The target is an NAD(P)-binding domain-containing protein from Actinomycetes.

Target sequence: MSDTITIIGLGPMGQAMARAFVDAGHPVTVWNRTRSRADGLTGVTVADSVEGALAAGDIIVLSLTHYDAMYDILGPYRSRLMGKTLVNLSSDTPDRTREAAEWARAQGASFVTGGVMVPAPMIGTDSAYVY

Starting nanobody, numbered sequentially along the chain: QVQLQESGGGLVQAGGSLRLSCAASGRTSIIRAMGWFRQAPGKEREFVAAIILSSGRTYDADSVKGRFAISRDNAKNTVYLQMNSLKPEDTAVYYCAAKLSATLVTEGEYYLYWGQGTQVTVSS

Modelled complex:
Amino acid sequence: MSDTITIIGLGPMGQAMARAFVDAGHPVTVWNRTRSRADGLTGVTVADSVEGALAAGDIIVLSLTHYDAMYDILGPYRSRLMGKTLVNLSSDTPDRTREAAEWARAQGASFVTGGVMVPAPMIGTDSAYVY
Amino acid sequence: QVQLQESGGGLVQAGGSLRLSCAASGRTSIIRAMGWFRQAPGKEREFVAAIILSSGRTYDADSVKGRFAISRDNAKNTVYLQMNSLKPEDTAVYYCAAKLSATLVTEGEYYLYWGQGTQVTVSS
Repeated sequence: MSDTITIIGLGPMGQAMARAFVDAGHPVTVWNRTRSRADGLTGVTVADSVEGALAAGDIIVLSLTHYDAMYDILGPYRSRLMGKTLVNLSSDTPDRTREAAEWARAQGASFVTGGVMVPAPMIGTDSAYVY
Repeated sequence: QVQLQESGGGLVQAGGSLRLSCAASGRTSIIRAMGWFRQAPGKEREFVAAIILSSGRTYDADSVKGRFAISRDNAKNTVYLQMNSLKPEDTAVYYCAAKLSATLVTEGEYYLYWGQGTQVTVSS
């Protein structure tokens, strides 16, 4: 499985994650409502639309201020979430987090909160085992 | 999953009134706002009214302000559209829609769940 990363939201955490994934050698696509937030990022592809950003990555990192933004940004494209892994870096109440996870799973996606490491997408599928 | 069912449409004379209802079922706890949209034959779907379920705050399109009022009954997971002083121009299929956020409530593309619609016909 290819570890292709899309980052939605380019606040300080989103920019830090984009740089970290690029430095680790992953293909990284970014999208932000304010496109100029991508101006200082080298080694990324800047998507022109949310739809294009979702198409570019299997791992979708959400660096958004709150879950309302997640629903507004992803909701219109929810049919394109099938098979994606959503990594939510935002914090919210346990009830809101549970609701978001259930919503994502109903679209056929996996949902991971920011307190959970995402090392497997960065490591596992790229490894070659040489005997 | 959320399901929405509209009711209360029909034929009414100009100047008359109708009250539409929309009952939500399924995972209703995730709904933050509900709204009414309408679509006349050959026209784009347009915003009519919306309500934030937690606060009761309402939003109305200019074309219906003062004539239509959205309201809610949270215990029944139902919203209503009271339509008064109806005009032939109000003839359309009226759709109930549900939103999982309390922002951008006038924008139809951000509503994730939609009813089947109910026909309202206003004769002159």

All structures and binding outcomes here are computed predictions, not measurements.

## Candidate 1: L112T

In the model, L112T makes the binder hold the target far more tightly. The starting design cannot be placed reliably on the target, whereas this candidate settles with T112, in CDR3, against target G75. A compact side chain may fit more readily against this helical glycine, although there are no earlier contacts for comparison. L112T is carried forward.

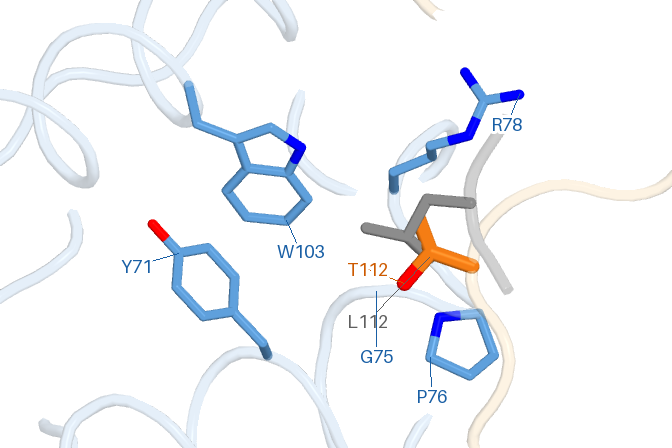
L112T beside target G75, R78 and W103, with the old side chain in gray, the new in orange and target residues in blue. Only one of the repeated predictions is pictured each time, with dashes for its possible hydrogen bonds; some don't hold up in repeat predictions, and the text doesn't count them.

## Candidate 2: Y110D

The predicted affinity of the Y110D variant falls far below that of the best design so far. Binder Y110, in CDR3, rests against target D72, and with aspartate there no dependable binding mode emerges. The substitution probably both removes packing surface and brings a negative charge toward an acidic residue. Y110 is retained.

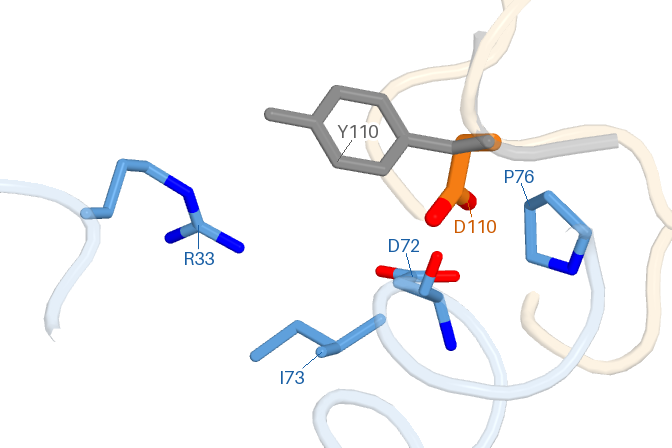
Y110D superimposed on the earlier design's pose, with target R33, D72, I73 and P76.

## Candidate 3: I30R, E109K, T112L

With I30R, E109K and T112L, modelled binding is much weaker than in the best design so far. Beforehand, I30 in CDR1 lies against target E99 and W103, while in CDR3, E109 grazes target P76 and T112 meets target G75. The candidate has no reliable placement and is dropped. Charge at a packing site and the return to leucine are both plausible causes, but their effects are not separated.

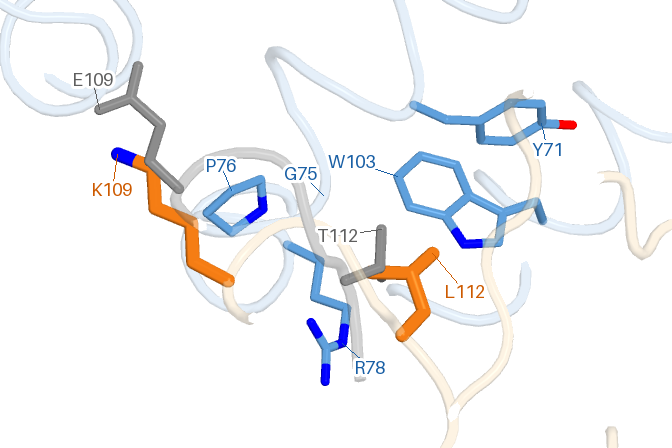
T112L and E109K with target G75, P76, R78 and W103.

## Candidate 4: S29W, L104F, Y113Q

A binder carrying S29W, L104F and Y113Q is predicted to underperform the best design so far by a wide margin. S29 in CDR1 and L104 in CDR3 only brush target E99 and D72, respectively, but Y113 in CDR3 leans on target R78 and hydrogen-bonds to target W103. The new complex is too uncertain to interpret. Losing the tyrosine may matter, as may crowding by the added rings. None of the substitutions is kept.

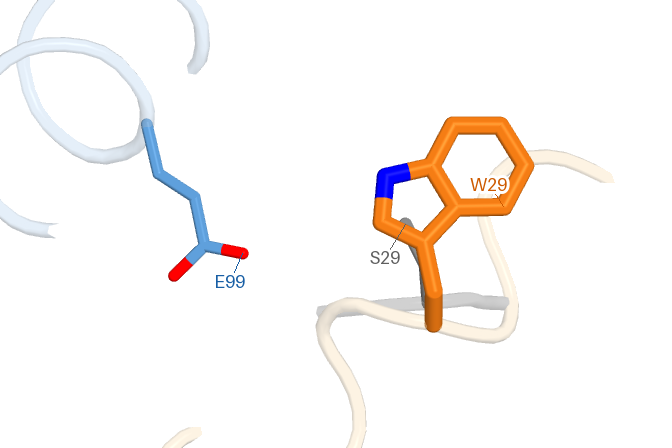
S29W overlaid on the earlier design's pose, near target E99.

## Candidate 5: S101H, L104H, T112Q

Together, S101H, L104H and T112Q sharply loosen the binder's predicted grip. In the best design so far, S101 in CDR3 sits against target D68 and hydrogen-bonds to D72, binder L104 skims that same D72, and binder T112 contacts target G75. The candidate lacks a well-defined pose and is set aside. Histidine may be too large for the serine's site, though either other substitution could contribute.

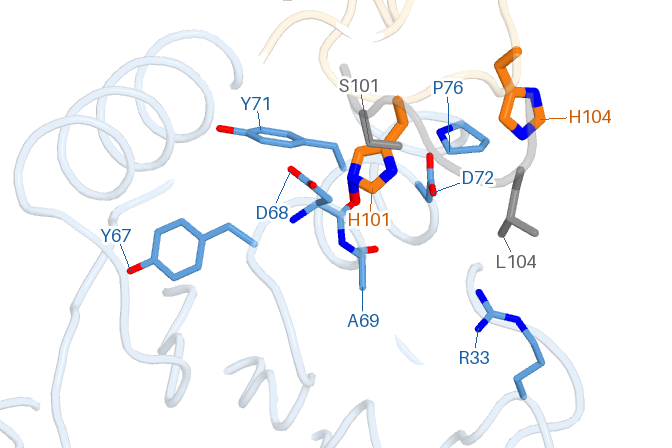
S101H and L104H with target D68, Y71 and D72.

## Candidate 6: L100Q

Computed affinity declines steeply with L100Q. Binder L100, in CDR3, nestles against target Y71 and W103, and the glutamine variant finds no reliable pose. Because the two side chains are of similar size, the likely problem is a polar amide facing two aromatic rings that favor a nonpolar partner. The substitution is not adopted.

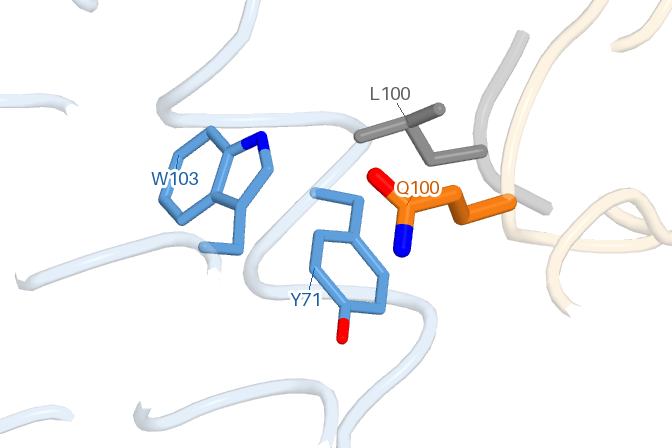
L100Q beside target Y71 and W103.

## Candidate 7: T103F, Y110F, Y111R

In the T103F, Y110F and Y111R variant, the predicted association is far weaker than in the best design so far. Before these CDR3 substitutions, T103 hydrogen-bonds to target D72, Y110 lies against the same aspartate, and Y111 has marginal contact with target P76. Afterward, the binder's position is uncertain. Phenylalanine cannot replace threonine's hydroxyl, a possible cause that is not tested alone. All three are discarded.

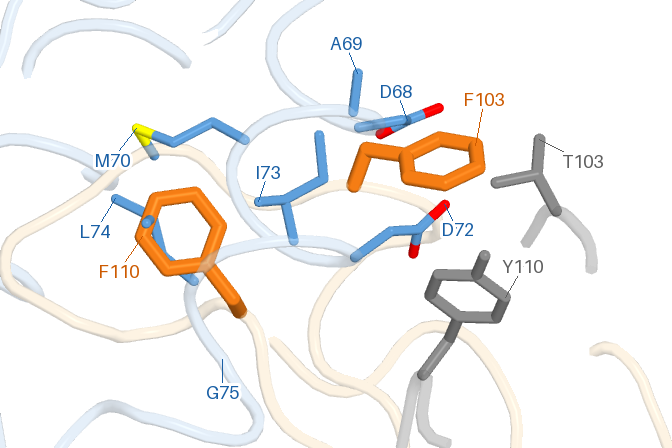
T103F and Y110F placed on the earlier design's pose, with target D68, D72 and G75.

## Candidate 8: R32A, S101Y, L104R

With R32A, S101Y and L104R, the binder falls far short of the best design so far in predicted binding. Alanine removes the salt bridge from CDR1 R32 to target E99, along with a potentially repulsive approach to target R96. Tyrosine replaces the small serine bonded to target D72, and arginine replaces a leucine that hardly reaches it. No trustworthy complex is available to distinguish these effects, and the candidate is dropped.

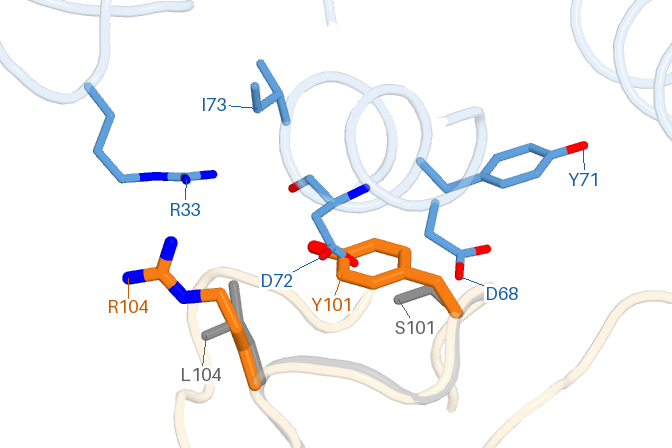
S101Y and L104R superimposed on the earlier design's pose, with target R33, D68, Y71 and D72.

## Candidate 9: L104M, T112L

L104M and T112L leave the binder with a much weaker modelled hold on the target. The light contact of binder L104 with target D72 and the packing of binder T112 against target G75 give way to an unresolved pose. This candidate is simply the starting sequence plus L104M, so that methionine apparently cannot make up for the missing threonine. Neither substitution is kept.

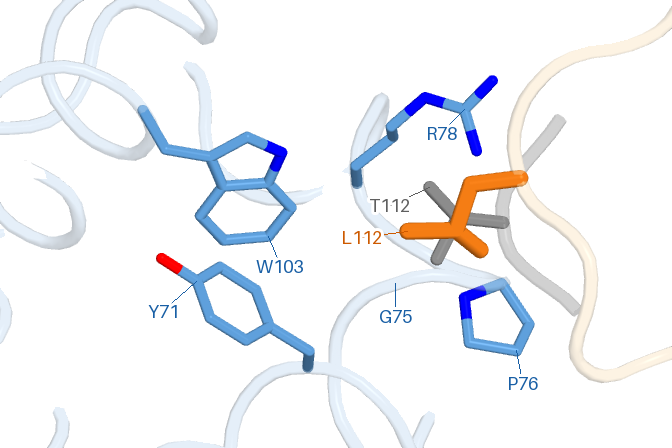
T112L with target Y71, G75, P76, R78 and W103.

## Candidate 10: E109M, Y113E

Predicted affinity drops greatly with E109M and Y113E. Binder E109 makes only glancing contact with target P76, whereas binder Y113 engages target R78 and W103. Glutamate could in principle pair with that arginine, yet the candidate cannot be positioned with confidence and is not retained. Like candidate 4, it suggests that the tyrosine matters without isolating it.

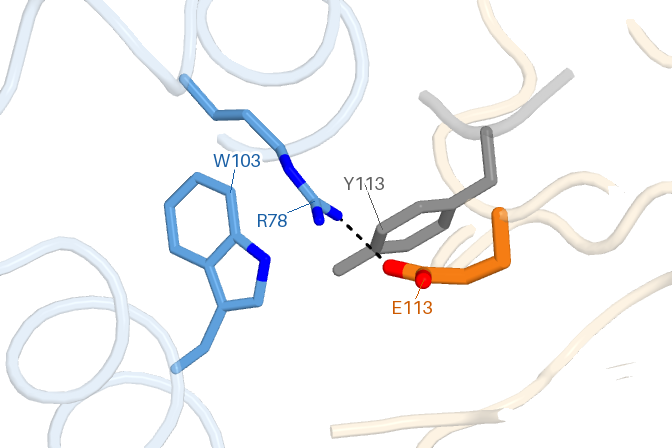
Y113E beside target R78 and W103.

## Candidate 11: I30M, T112L

In the I30M and T112L variant, computed binding is weaker than in the best design so far. Binder M30 keeps the isoleucine's contacts with target E99 and W103. Binder L112 reaches beyond target G75 to R78 and W103, and makes a backbone hydrogen bond with R78. Elsewhere, binder R32 gains packing against target R96, and binder A102 a backbone hydrogen bond with target D68.

However, binder Y113 loses both its packing against target R78 and its hydrogen bond to W103, and binder Q1 loses a hydrogen bond to target Q107. Leucine appears to compete with the tyrosine for one patch, so its added contacts may come at a net cost. Neither substitution is carried forward.

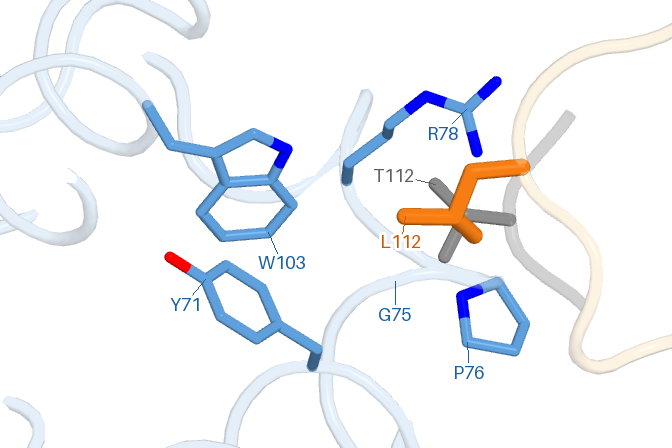
T112L among target Y71, G75, R78 and W103.

## Candidate 12: L100N, S101M

The L100N and S101M binder is predicted to perform far worse than the best design so far. Asparagine puts a polar group where leucine meets target Y71 and W103, and methionine removes the hydroxyl beside target D68 and D72. Either could explain why no clear binding mode remains, and the first echoes L100Q. Both are rejected.

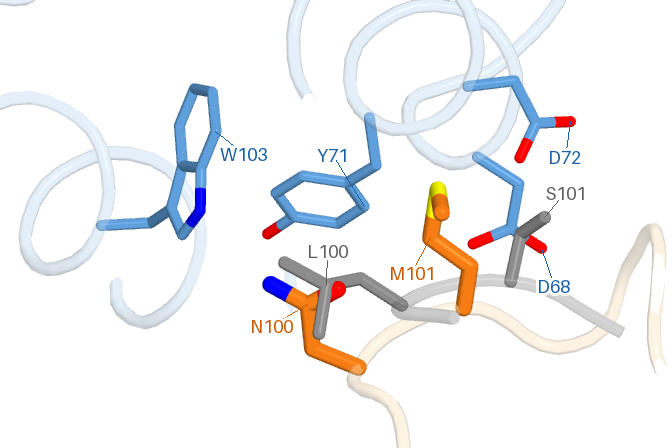
S101M and L100N with target D68, Y71, D72 and W103.

## Candidate 13: L100P, E109Q

L100P and E109Q tighten the binder's predicted hold on the target. Binder P100 keeps contact with target Y71 but gives up W103. Binder Q109 brushes target D72 as well as P76, and binder L104 now packs more fully against that aspartate. Proline preserves a nonpolar surface and may stiffen CDR3, while glutamine removes a negative charge near an acidic helix. Neither can be credited alone, and both are carried forward.

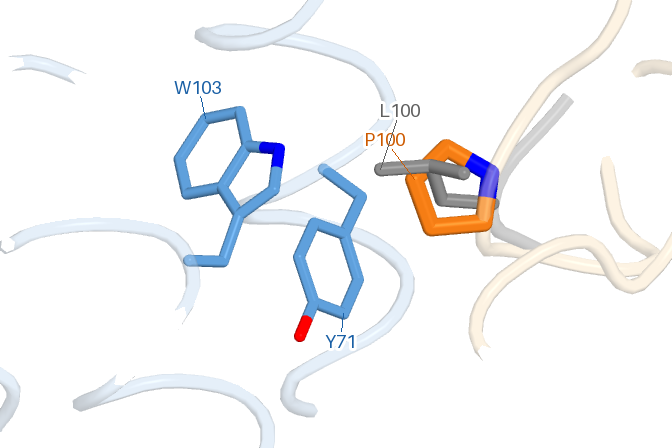
L100P beside target Y71 and W103.

## Candidate 14: L104F, Y110L

With L104F and Y110L, modelled affinity is far below that of the best design so far. Both original binder residues lie against target D72, and the candidate has no dependable pose. Exchanging aromatic and aliphatic shapes may spoil the fit around this aspartate, though the share of each substitution is unknown. Binder L104 and Y110 stay.

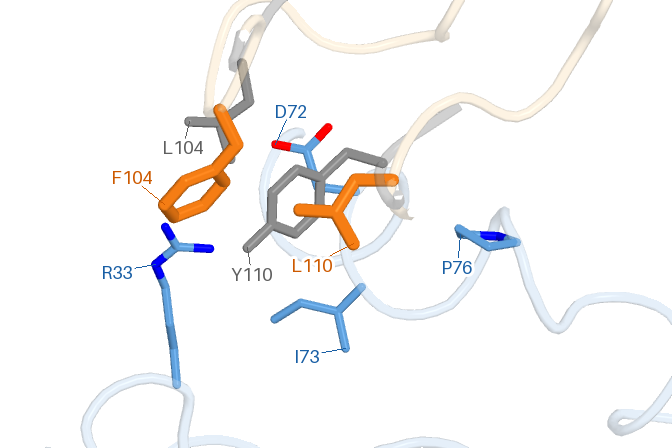
Y110L and L104F with target R33, D72, I73 and P76.

## Candidate 15: S101T

In the S101T variant, binding is expected to be much weaker than in the best design so far. The serine fits against target D68 and hydrogen-bonds to D72. Threonine keeps a hydroxyl, yet the complex becomes uncertain. Its extra methyl group may crowd the site or alter the loop, consistent with the losses in candidates carrying histidine, tyrosine or methionine here. Serine is retained.

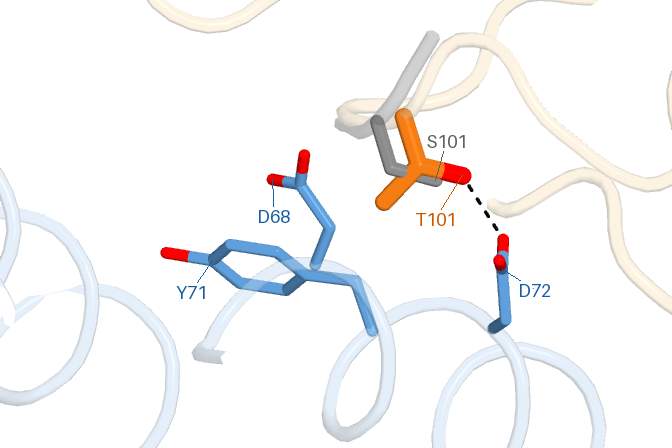
S101T with target D68, Y71 and D72.

## Candidate 16: T58R, A102R, V105I

A binder with T58R, A102R and V105I is predicted to outperform the best design so far. In CDR3, A102 scarcely contacts target D68, whereas R102 forms a backbone hydrogen bond with it, despite bringing positive charge near target R96. Binder positions 58, in CDR2, and 105, in CDR3, make no persistent target contact before or after. The new bond may help, but the contacts do not establish which substitution is responsible. All three are kept.

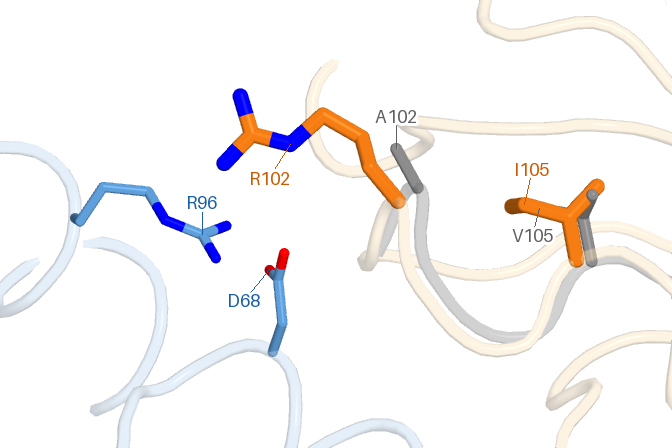
A102R and V105I with target D68 and R96.

## Final design

Candidate 16 is the best overall, combining T58R, L100P, A102R, V105I, E109Q and L112T. Its predicted binding is far better than that of the starting design, and its interface is modelled with moderate confidence.

Final sequence: QVQLQESGGGLVQAGGSLRLSCAASGRTSIIRAMGWFRQAPGKEREFVAAIILSSGRRYDADSVKGRFAISRDNAKNTVYLQMNSLKPEDTAVYYCAAKPSRTLITEGQYYTYWGQGTQVTVSS

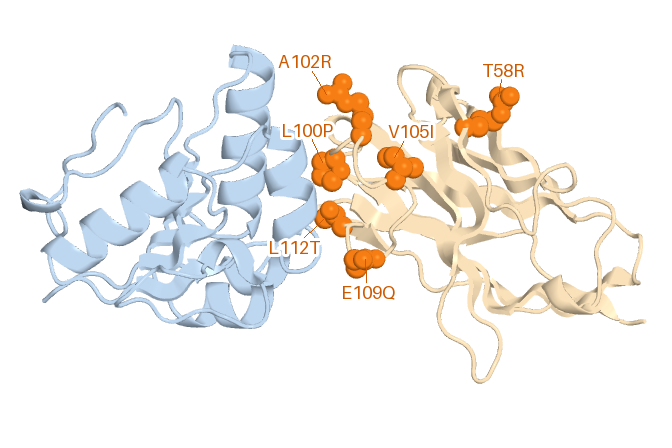
The final complex, with the target in pale blue, the binder in pale orange and side chains that differ from the start as orange spheres.

## What the predictions favor

The predictions favor a CDR3 fitted closely to the target's helical D68, Y71, D72 and G75. Target D72 is central, receiving a salt bridge from binder K99, hydrogen bonds from S101 and T103, and packing from L104 and Y110. Single substitutions give the firmest guidance for the binder: threonine over leucine at 112, serine over threonine at 101, tyrosine over aspartate at 110, and a nonpolar residue over glutamine at 100. Binder P100 with Q109, and R102 with R58 and I105, are supported only as groups.

Around this core, binder Y113 offers an aromatic ring and a hydrogen bond to the patch formed by target R78 and W103. In CDR1, nonpolar I30 covers target Y71, E99 and W103, while binder R27 and R32 form salt bridges with target E102 and E99, respectively.

The predictions disfavor added bulk at binder position 101, polar amides at 100 and negative charge at 110. Less directly, they argue against replacing binder T103 or Y113, or placing a longer side chain at 112 that could compete with that tyrosine.